Designing a nanobody against a bacterial GIY-YIG domain protein

The target is a bacterial GIY-YIG domain-containing protein, possibly just one domain of it.

Target sequence: MARRPHYHVYVIELSKDVLLEPRFRKSNPDYVEGQPCVYVGMTGLDPDVRFDKHKAGIQANRYVTKYGLRLLPDLYEGFNPMRYEDAQAREVEIGIDLRSAGFGVWQA

Starting nanobody: EVQLVESGGGLVQPGGSLRLSCAASGRSIFVYSNAWYRQAPGKGRELVAGIDIYGDTYYADSVKGRFTISRDNAKNTLYLQMNSLRPEDTAVYYCAAAVRFNDDLSGLRPSDIDYWGQGTLVTVSS

Predicted starting complex, target first:
Amino acid sequence: MARRPHYHVYVIELSKDVLLEPRFRKSNPDYVEGQPCVYVGMTGLDPDVRFDKHKAGIQANRYVTKYGLRLLPDLYEGFNPMRYEDAQAREVEIGIDLRSAGFGVWQA
Amino acid sequence: EVQLVESGGGLVQPGGSLRLSCAASGRSIFVYSNAWYRQAPGKGRELVAGIDIYGDTYYADSVKGRFTISRDNAKNTLYLQMNSLRPEDTAVYYCAAAVRFNDDLSGLRPSDIDYWGQGTLVTVSS
Repeated sequence: MARRPHYHVYVIELSKDVLLEPRFRKSNPDYVEGQPCVYVGMTGLDPDVRFDKHKAGIQANRYVTKYGLRLLPDLYEGFNPMRYEDAQAREVEIGIDLRSAGFGVWQA
Repeated sequence: EVQLVESGGGLVQPGGSLRLSCAASGRSIFVYSNAWYRQAPGKGRELVAGIDIYGDTYYADSVKGRFTISRDNAKNTLYLQMNSLRPEDTAVYYCAAAVRFNDDLSGLRPSDIDYWGQGTLVTVSS
């Protein structure tokens, strides 16, 4: 059977409190005050399932566990699903576009 | 730089429908607040509809229930579906994007817009 594309990119809103984290600030030298803060990720799971795992601390990113508020499906759902390599490239492109608009971005 | 190009305008009878498209190039539009404005002859530009990064939408009272804003991030395209068109909808329609996030789309003024399209003419005439 042919493999189906099943990888997903996703974007999670982070509380602005993440800006108190020195490493987050260092990773976002071009952050514009007032712009959103987000986590950008890739997963072989449904993004809703992956988000729940983050919030439960299961194979999780610490900023998403502490500061994650909700998924932002309007930013990513039209790209999914994808093959692994396409999702990987899309994850990078989303991060670049968000940072260029002055967002605070974390990508593990 | 983002470039915005509208299409889909034309002549339509009252009660008809049109779908406007706004193709973006350069950068992805999904990181912006996006809007449609219109300008009737002799009048200023007015906000018709808006959508933000959260997917929240705004519609002017004059178009609410008849117009739908949407976008397709994979195609980097903003849309305006216009149904039940009326002669007073006759205008040049402009695609717009604002880089600065604003949680109140109803307060989005033309001076807040960073990128404009060149416009597409919609004429509603019996």

Numbering runs sequentially along each chain, not by an antibody scheme. The target site combines hydrophobic helix residues (L75, F79, I94, L98, A101), acidic ones (D74, E93, D97), loop residues (Q35, P36, L72, F103) and strand residues (E13, R70).

All structures and binding outcomes here are computed, and none has been checked by experiment. Each candidate makes swaps in the parent sequence, the best nanobody so far, and they are carried forward only if it comes out ahead.

1. What happens with F to V at position 30, V to Y at position 31 and I to Y at position 53? F30 rests on target L75, I94 and L98, V31 on target D97, L98 and A101, and I53 on target P36, L75 and F103. Result: Predicted binding is greatly reduced, and no reliable complex emerges. Resizing these hydrophobic side chains probably spoils the fit, though no single swap can be blamed.

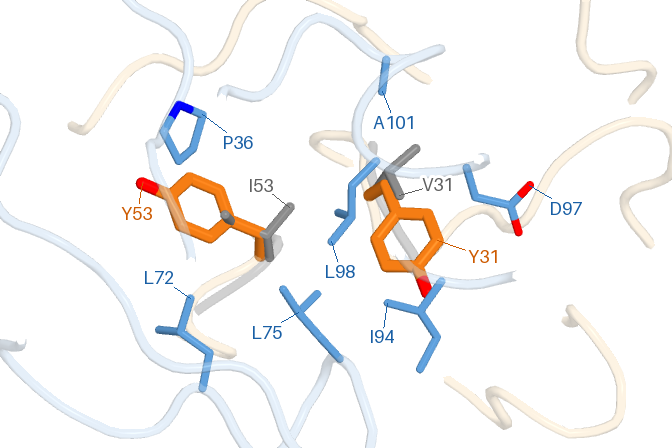
V to Y at position 31 and I to Y at position 53, with old side chains gray, new ones orange and target residues, including P36, L75 and L98, blue. In every panel, a dashed line is a polar contact in that particular model; the description keeps to bonds found in a majority of the models.

2. What about S to T at position 33, a CDR1 residue with no lasting target contact? Result: The candidate comes out ahead in the prediction and becomes the parent sequence. T33 makes no lasting contact either, but binder R27, F30 and Y54 gain packing against target A101, D97 and P36, respectively. Y54 loses its hydrogen bond to target E13 and its contact with target R70. The benefit may be indirect, through loop shape.

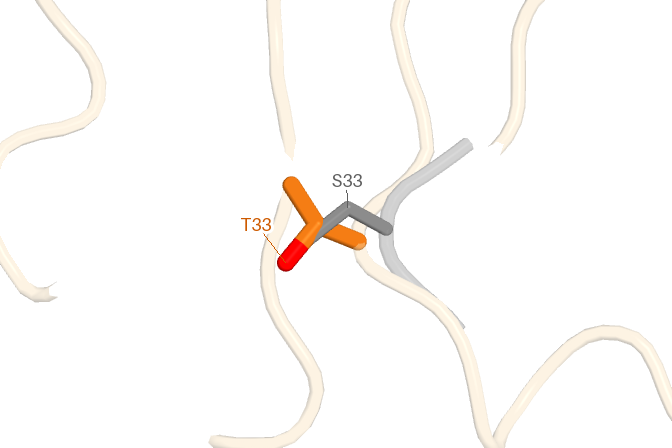
S to T at position 33, with no target residue close enough to draw.

3. How does F to V at position 101 fare? In CDR3, F101 lies against target P36, and its backbone hydrogen-bonds to target Q35. Result: Predicted binding is reduced. V101 keeps the packing but loses the hydrogen bond, and the salt bridge from binder D56 to target R70 also goes. The ring may help position the CDR3 backbone.

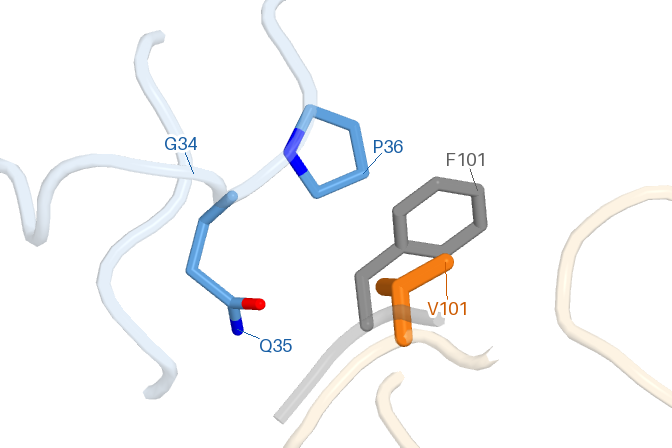
F to V at position 101, beside target G34, Q35 and P36.

4. What follows from Y to P at position 54, where the CDR2 tyrosine contacts target E13, P36 and L72? Result: This candidate falls far behind in the prediction, with no dependable placement. Proline removes the aromatic ring and restricts the backbone, and either could be responsible.

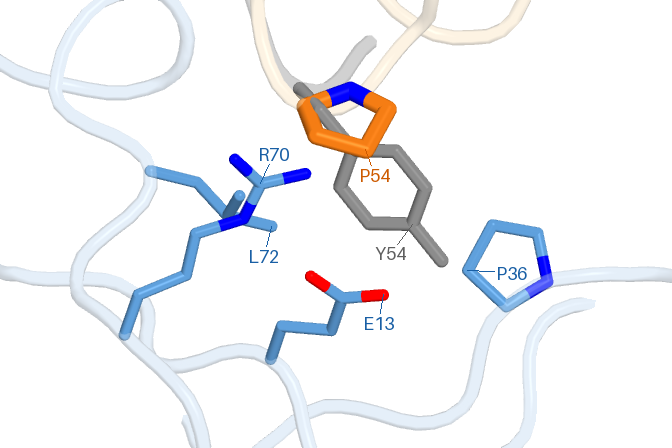
Y to P at position 54, near target E13, P36, R70 and L72.

5. What does F to P at position 30 do? F30 spans target L75, F79, I94, D97 and L98. Result: Predicted binding drops sharply, and the bound arrangement is uncertain. Proline probably cannot cover this hydrophobic patch and may also distort CDR1.

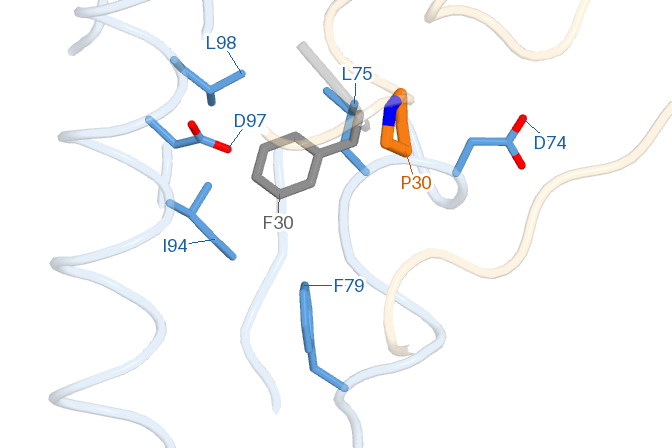
F to P at position 30, with target L75, F79, I94 and L98.

6. How do R to F at position 27, F to T at position 30 and D to N at position 56 fare together? R27 hydrogen-bonds to target S100 and touches target A101, F30 covers the hydrophobic patch, and D56 forms a salt bridge with target R70. Result: The candidate comes out far behind in the prediction and cannot be placed reliably. Lost hydrogen bonding, hydrophobic bulk and charge pairing could each contribute.

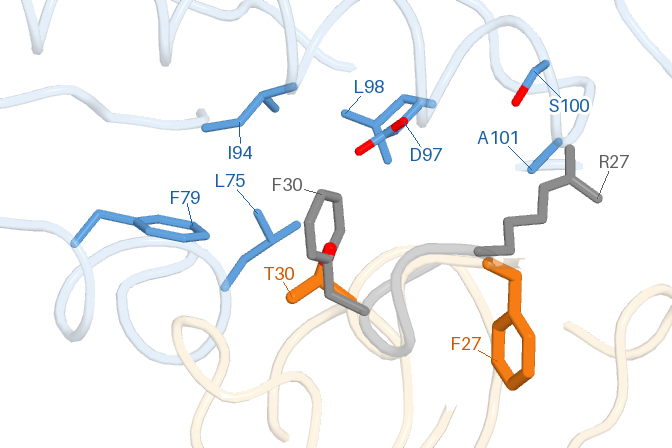
F to T at position 30 and R to F at position 27, laid onto the parent's pose near target L75, I94 and S100.

7. What comes of G to R at position 55, where glycine only grazes target D74? Result: Predicted binding is reduced. R55 contacts target P73 and forms salt bridges with target D74 and E77, and binder Y54 regains its bond to target E13. However, binder R27 loses its hold on target S100 and A101. The long arginine may shift the nanobody, gaining at one edge and losing at another.

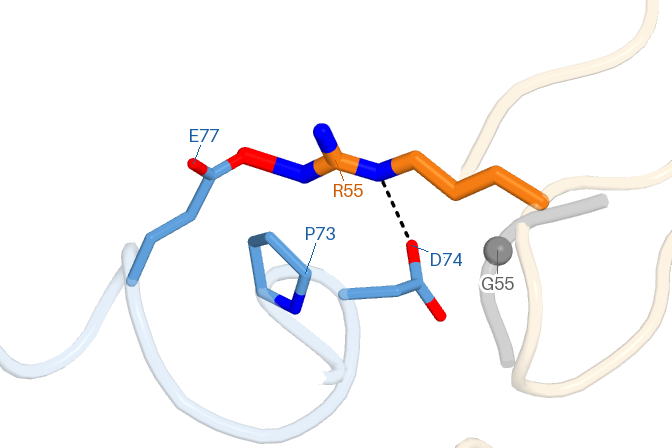
G to R at position 55, beside target P73, D74 and E77.

8. What about R to N at position 27, V to L at position 31 and I to A at position 53? R27 engages target S100 and A101, V31 meets target D97, L98 and A101, and I53 touches target P36 and F103. Result: A large reduction in predicted binding follows, without a credible complex. Shorter side chains at 27 and 53 may fail to reach, or leucine may crowd its site.

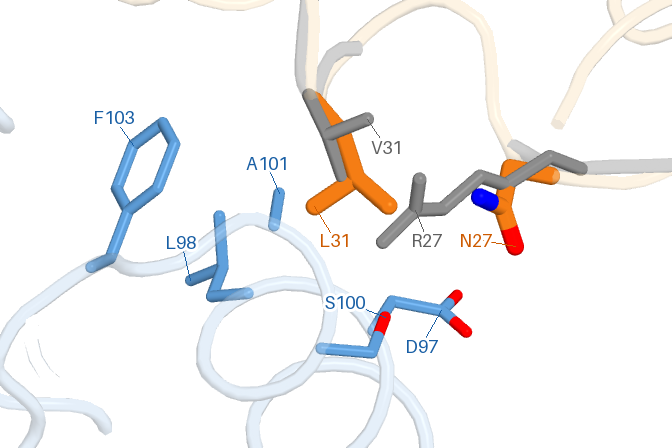
R to N at position 27 and V to L at position 31, overlaid on the parent's pose near target D97, L98, S100 and A101.

9. What is the effect of V to I at position 31, which sits against target D97, L98 and A101? Result: The prediction puts this candidate behind. I31 keeps the same partners, but binder R27 loses its bond to the backbone of target S100 and its contact with target A101, while binder F30 leaves target D97. Even one extra carbon may displace neighbors here.

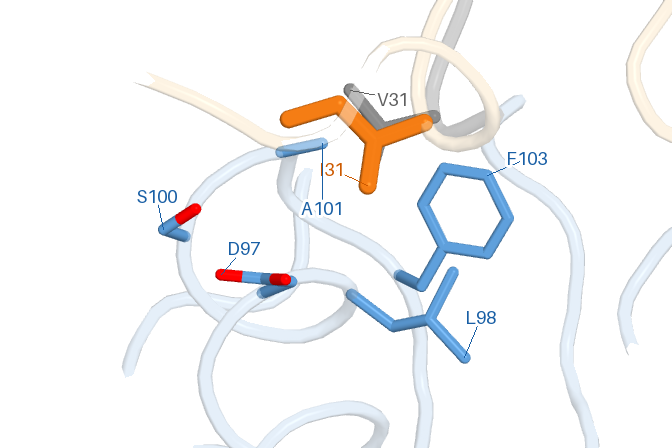
V to I at position 31, with target D97, L98 and A101.

10. What happens with S to G at position 28, Y to F at position 54 and R to K at position 100? S28 hydrogen-bonds to target D97, Y54 contacts target E13, P36 and L72, and R100 brushes target E33 and Q35. Result: Predicted binding is reduced. F54 preserves the ring's packing and K100 stays peripheral, but G28 loses the hydrogen bond. That loss is a plausible cause, although the swaps cannot be separated.

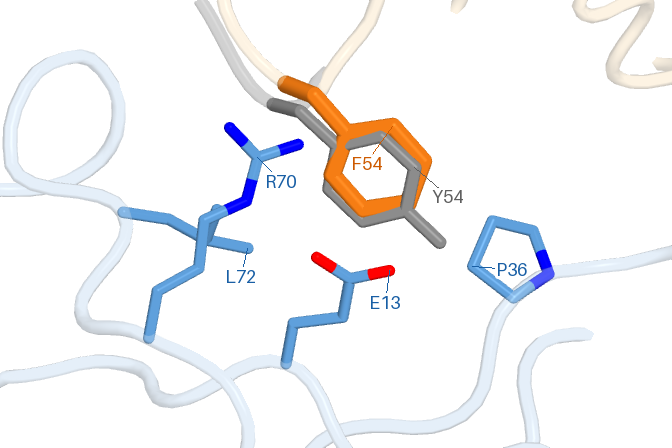
Y to F at position 54, beside target E13, P36, R70 and L72.

11. How does T to D at position 33 fare, given that T33 has no stable target contact? Result: The candidate lands far behind in the prediction, with no settled binding mode. Direct contacts do not explain this, but a charge here may disturb the loop's structure.

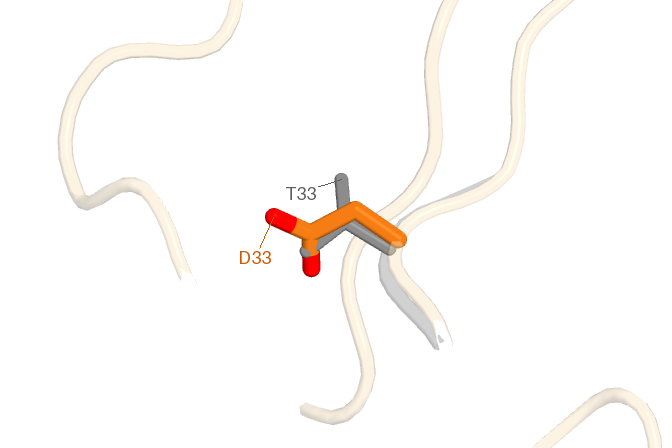
T to D at position 33, with no target residue within drawing range.

12. What does S to Y at position 28 do, where serine touches and hydrogen-bonds to target D97? Result: Predicted binding is greatly reduced, and the nanobody's placement becomes uncertain. A large, rigid ring may not fit against this target helix.

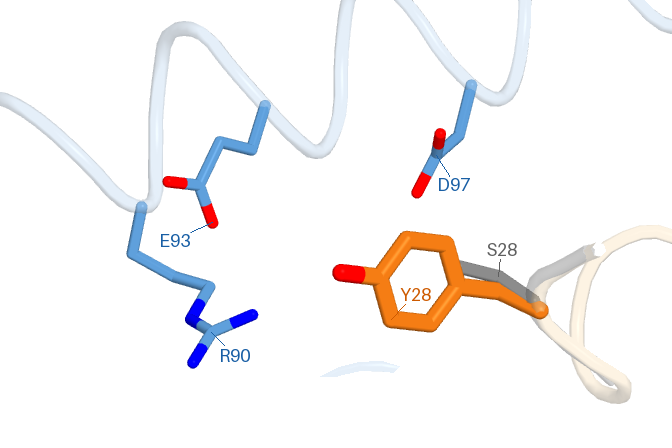
S to Y at position 28, laid onto the parent's pose near target R90, E93 and D97.

13. What follows from F to R at position 30, Y to V at position 54 and F to Y at position 101? F30 covers the hydrophobic patch, Y54 meets target E13, P36 and L72, and F101 engages target Q35 and P36. Result: This combination comes out far behind in the prediction, lacking a trustworthy complex. Putting a charge on the hydrophobic patch is probably costly, though the other swaps may also matter.

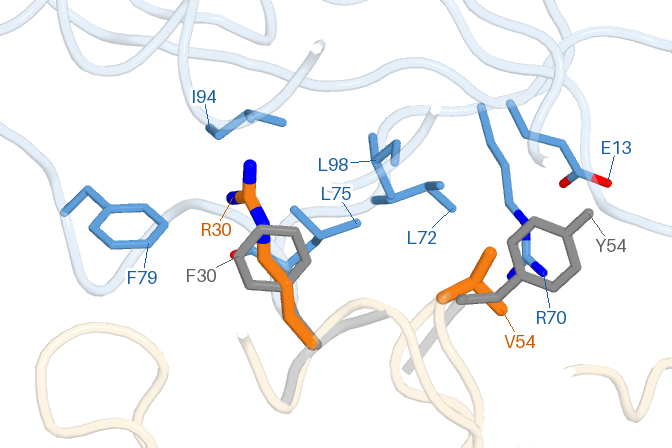
F to R at position 30 and Y to V at position 54, overlaid on the parent's pose near target E13, L72, L75 and I94.

14. What about R to L at position 27, F to M at position 30 and V to E at position 31? R27 bonds to target S100, while F30 and V31 both contact target D97 and L98, among others. Result: Predicted binding falls steeply, and no clear docking emerges. Glutamate may be repelled by target D97, and leucine cannot replace arginine's hydrogen bonds, but neither effect is isolated.

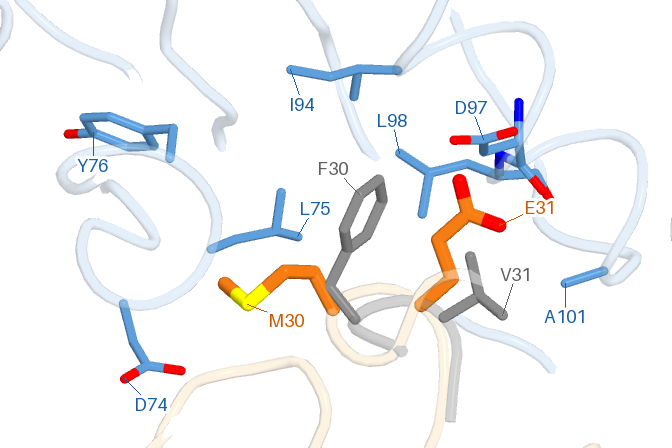
F to M at position 30 and V to E at position 31, laid onto the parent's pose near target L75, I94, D97 and L98.

15. What comes of G to H at position 55, where glycine lightly touches target D74? Result: Predicted binding is improved, and H55 joins the parent sequence. It lies against target D74 and hydrogen-bonds to it. Binder Y54 regains its bond to target E13, and binder Y32 reaches target A101. Some CDR1 contacts go, but R27 keeps a hydrogen bond to target S100. Being more compact than arginine, histidine may engage this acidic edge with less disruption.

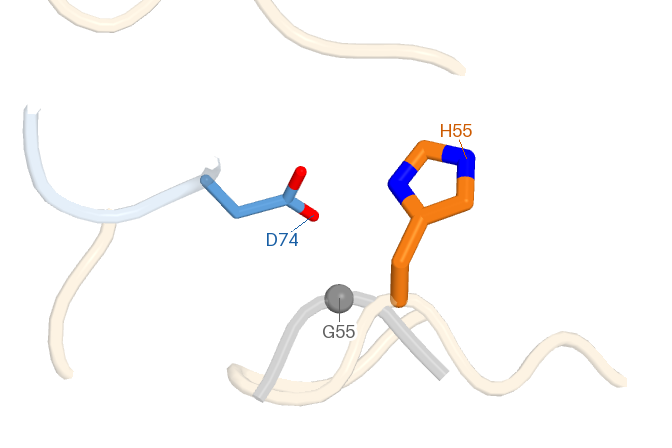
G to H at position 55, beside target D74.

16. What is the effect of Y to I at position 54? Y54 now hydrogen-bonds to target E13 and rests on target R70 and L72. Result: The prediction places this candidate far behind, with no reliable bound structure. Hydrophobicity alone seems insufficient, as isoleucine offers neither a flat ring nor a hydroxyl.

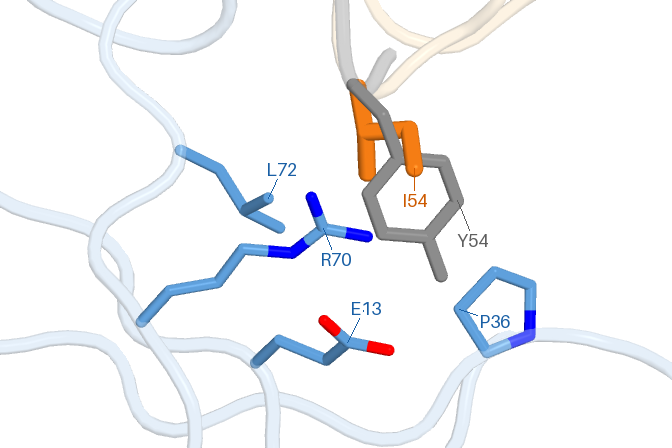
Y to I at position 54, overlaid on the parent's pose near target E13, P36, R70 and L72.

17. How do I to F at position 29, N to T at position 34 and H to G at position 55 fare? I29 and N34 have no persistent target contact, while H55 bonds to target D74. Result: Predicted binding is much reduced. F29 and T34 add no steady contact, and G55 only skims target D74. Binder Y54 loses its bond to target E13, and binder F30 leaves target F79. Removing histidine probably contributes, and the other swaps may reshape CDR1.

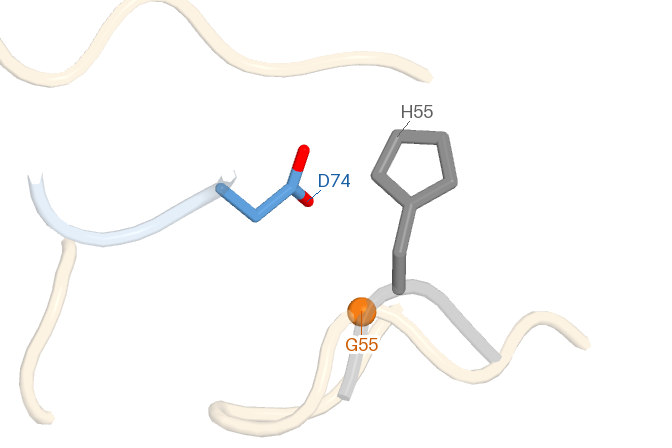
H to G at position 55, beside target D74.

18. What happens with S to K at position 28, Y to R at position 32 and Y to W at position 54? S28 now only grazes target D97, Y32 touches target A101, and Y54 engages target E13, R70 and L72. Result: The candidate trails far behind in the prediction, its placement unresolved. Tryptophan may be too bulky, or the new charges poorly positioned despite the acidic surface.

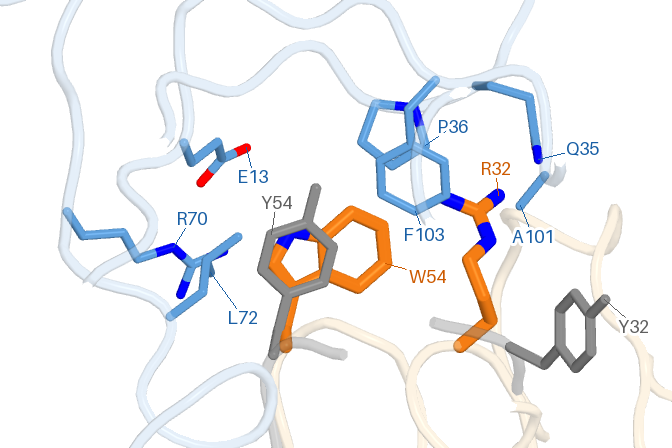
Y to W at position 54 and Y to R at position 32, laid onto the parent's pose near target E13, P36, L72 and A101.

19. What about S to L at position 28, D to H at position 52 and R to L at position 100? The old residues only brush target D97, D74 and Q35, respectively. Result: Predicted binding is greatly improved, and all three swaps are kept. L28 lies against target E93, I94 and D97, with a backbone hydrogen bond to the last. Binder R27 gains a salt bridge to target D97, and binder F30 regains target I94. H52 has no steady contact and L100 remains marginal. The new leucine packing is a likely explanation, but removing a negative charge near target D74 could also help, and no swap is tested alone.

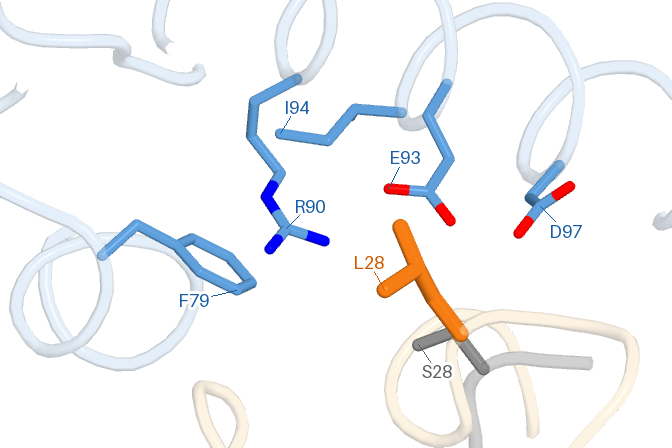
S to L at position 28, with target F79, R90, E93, I94 and D97.

The best design overall is candidate 19, far ahead of the start in the prediction. It carries S to L at position 28, S to T at position 33, D to H at position 52, G to H at position 55 and R to L at position 100.

Final sequence: EVQLVESGGGLVQPGGSLRLSCAASGRLIFVYTNAWYRQAPGKGRELVAGIHIYHDTYYADSVKGRFTISRDNAKNTLYLQMNSLRPEDTAVYYCAAAVLFNDDLSGLRPSDIDYWGQGTLVTVSS

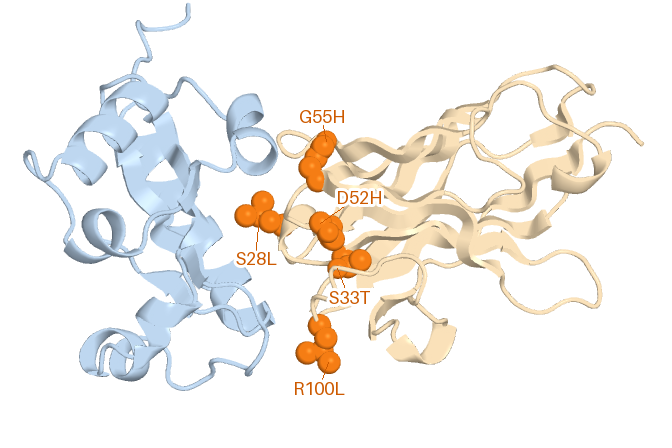
The whole final complex, with the target pale blue, the binder pale orange and side chains that differ from the start as orange spheres.

What does this target want from a binder? The predictions favor a closely fitted, hydrophobic CDR1. F30 covers target L75, F79 and I94, and the small V31 meets target D97, L98 and A101. L28, favored as part of a combination, extends this packing, while R27 supplies polar bonds to target D97 and S100. Threonine is preferred at binder position 33, apparently for indirect reasons.

In CDR2, the favored design has hydrophobic I53 against target L75 and F103, the Y54 ring against target P36 and L72 with a hydrogen bond to target E13, and H55 against target D74. Framework N73 bonds to the backbone of target D74 and L75. In CDR3, the backbones of V99 and F101 bond to target Q35, and F101 rests on target P36.

The predictions disfavor proline at binder positions 30 and 54, isoleucine at 31 and 54, tyrosine at 28, aspartate at 33, arginine at 55 and valine at 101. They favor keeping the aromatic contacts and building on lightly touching positions with medium-sized side chains that leave the rest of the interface largely in place.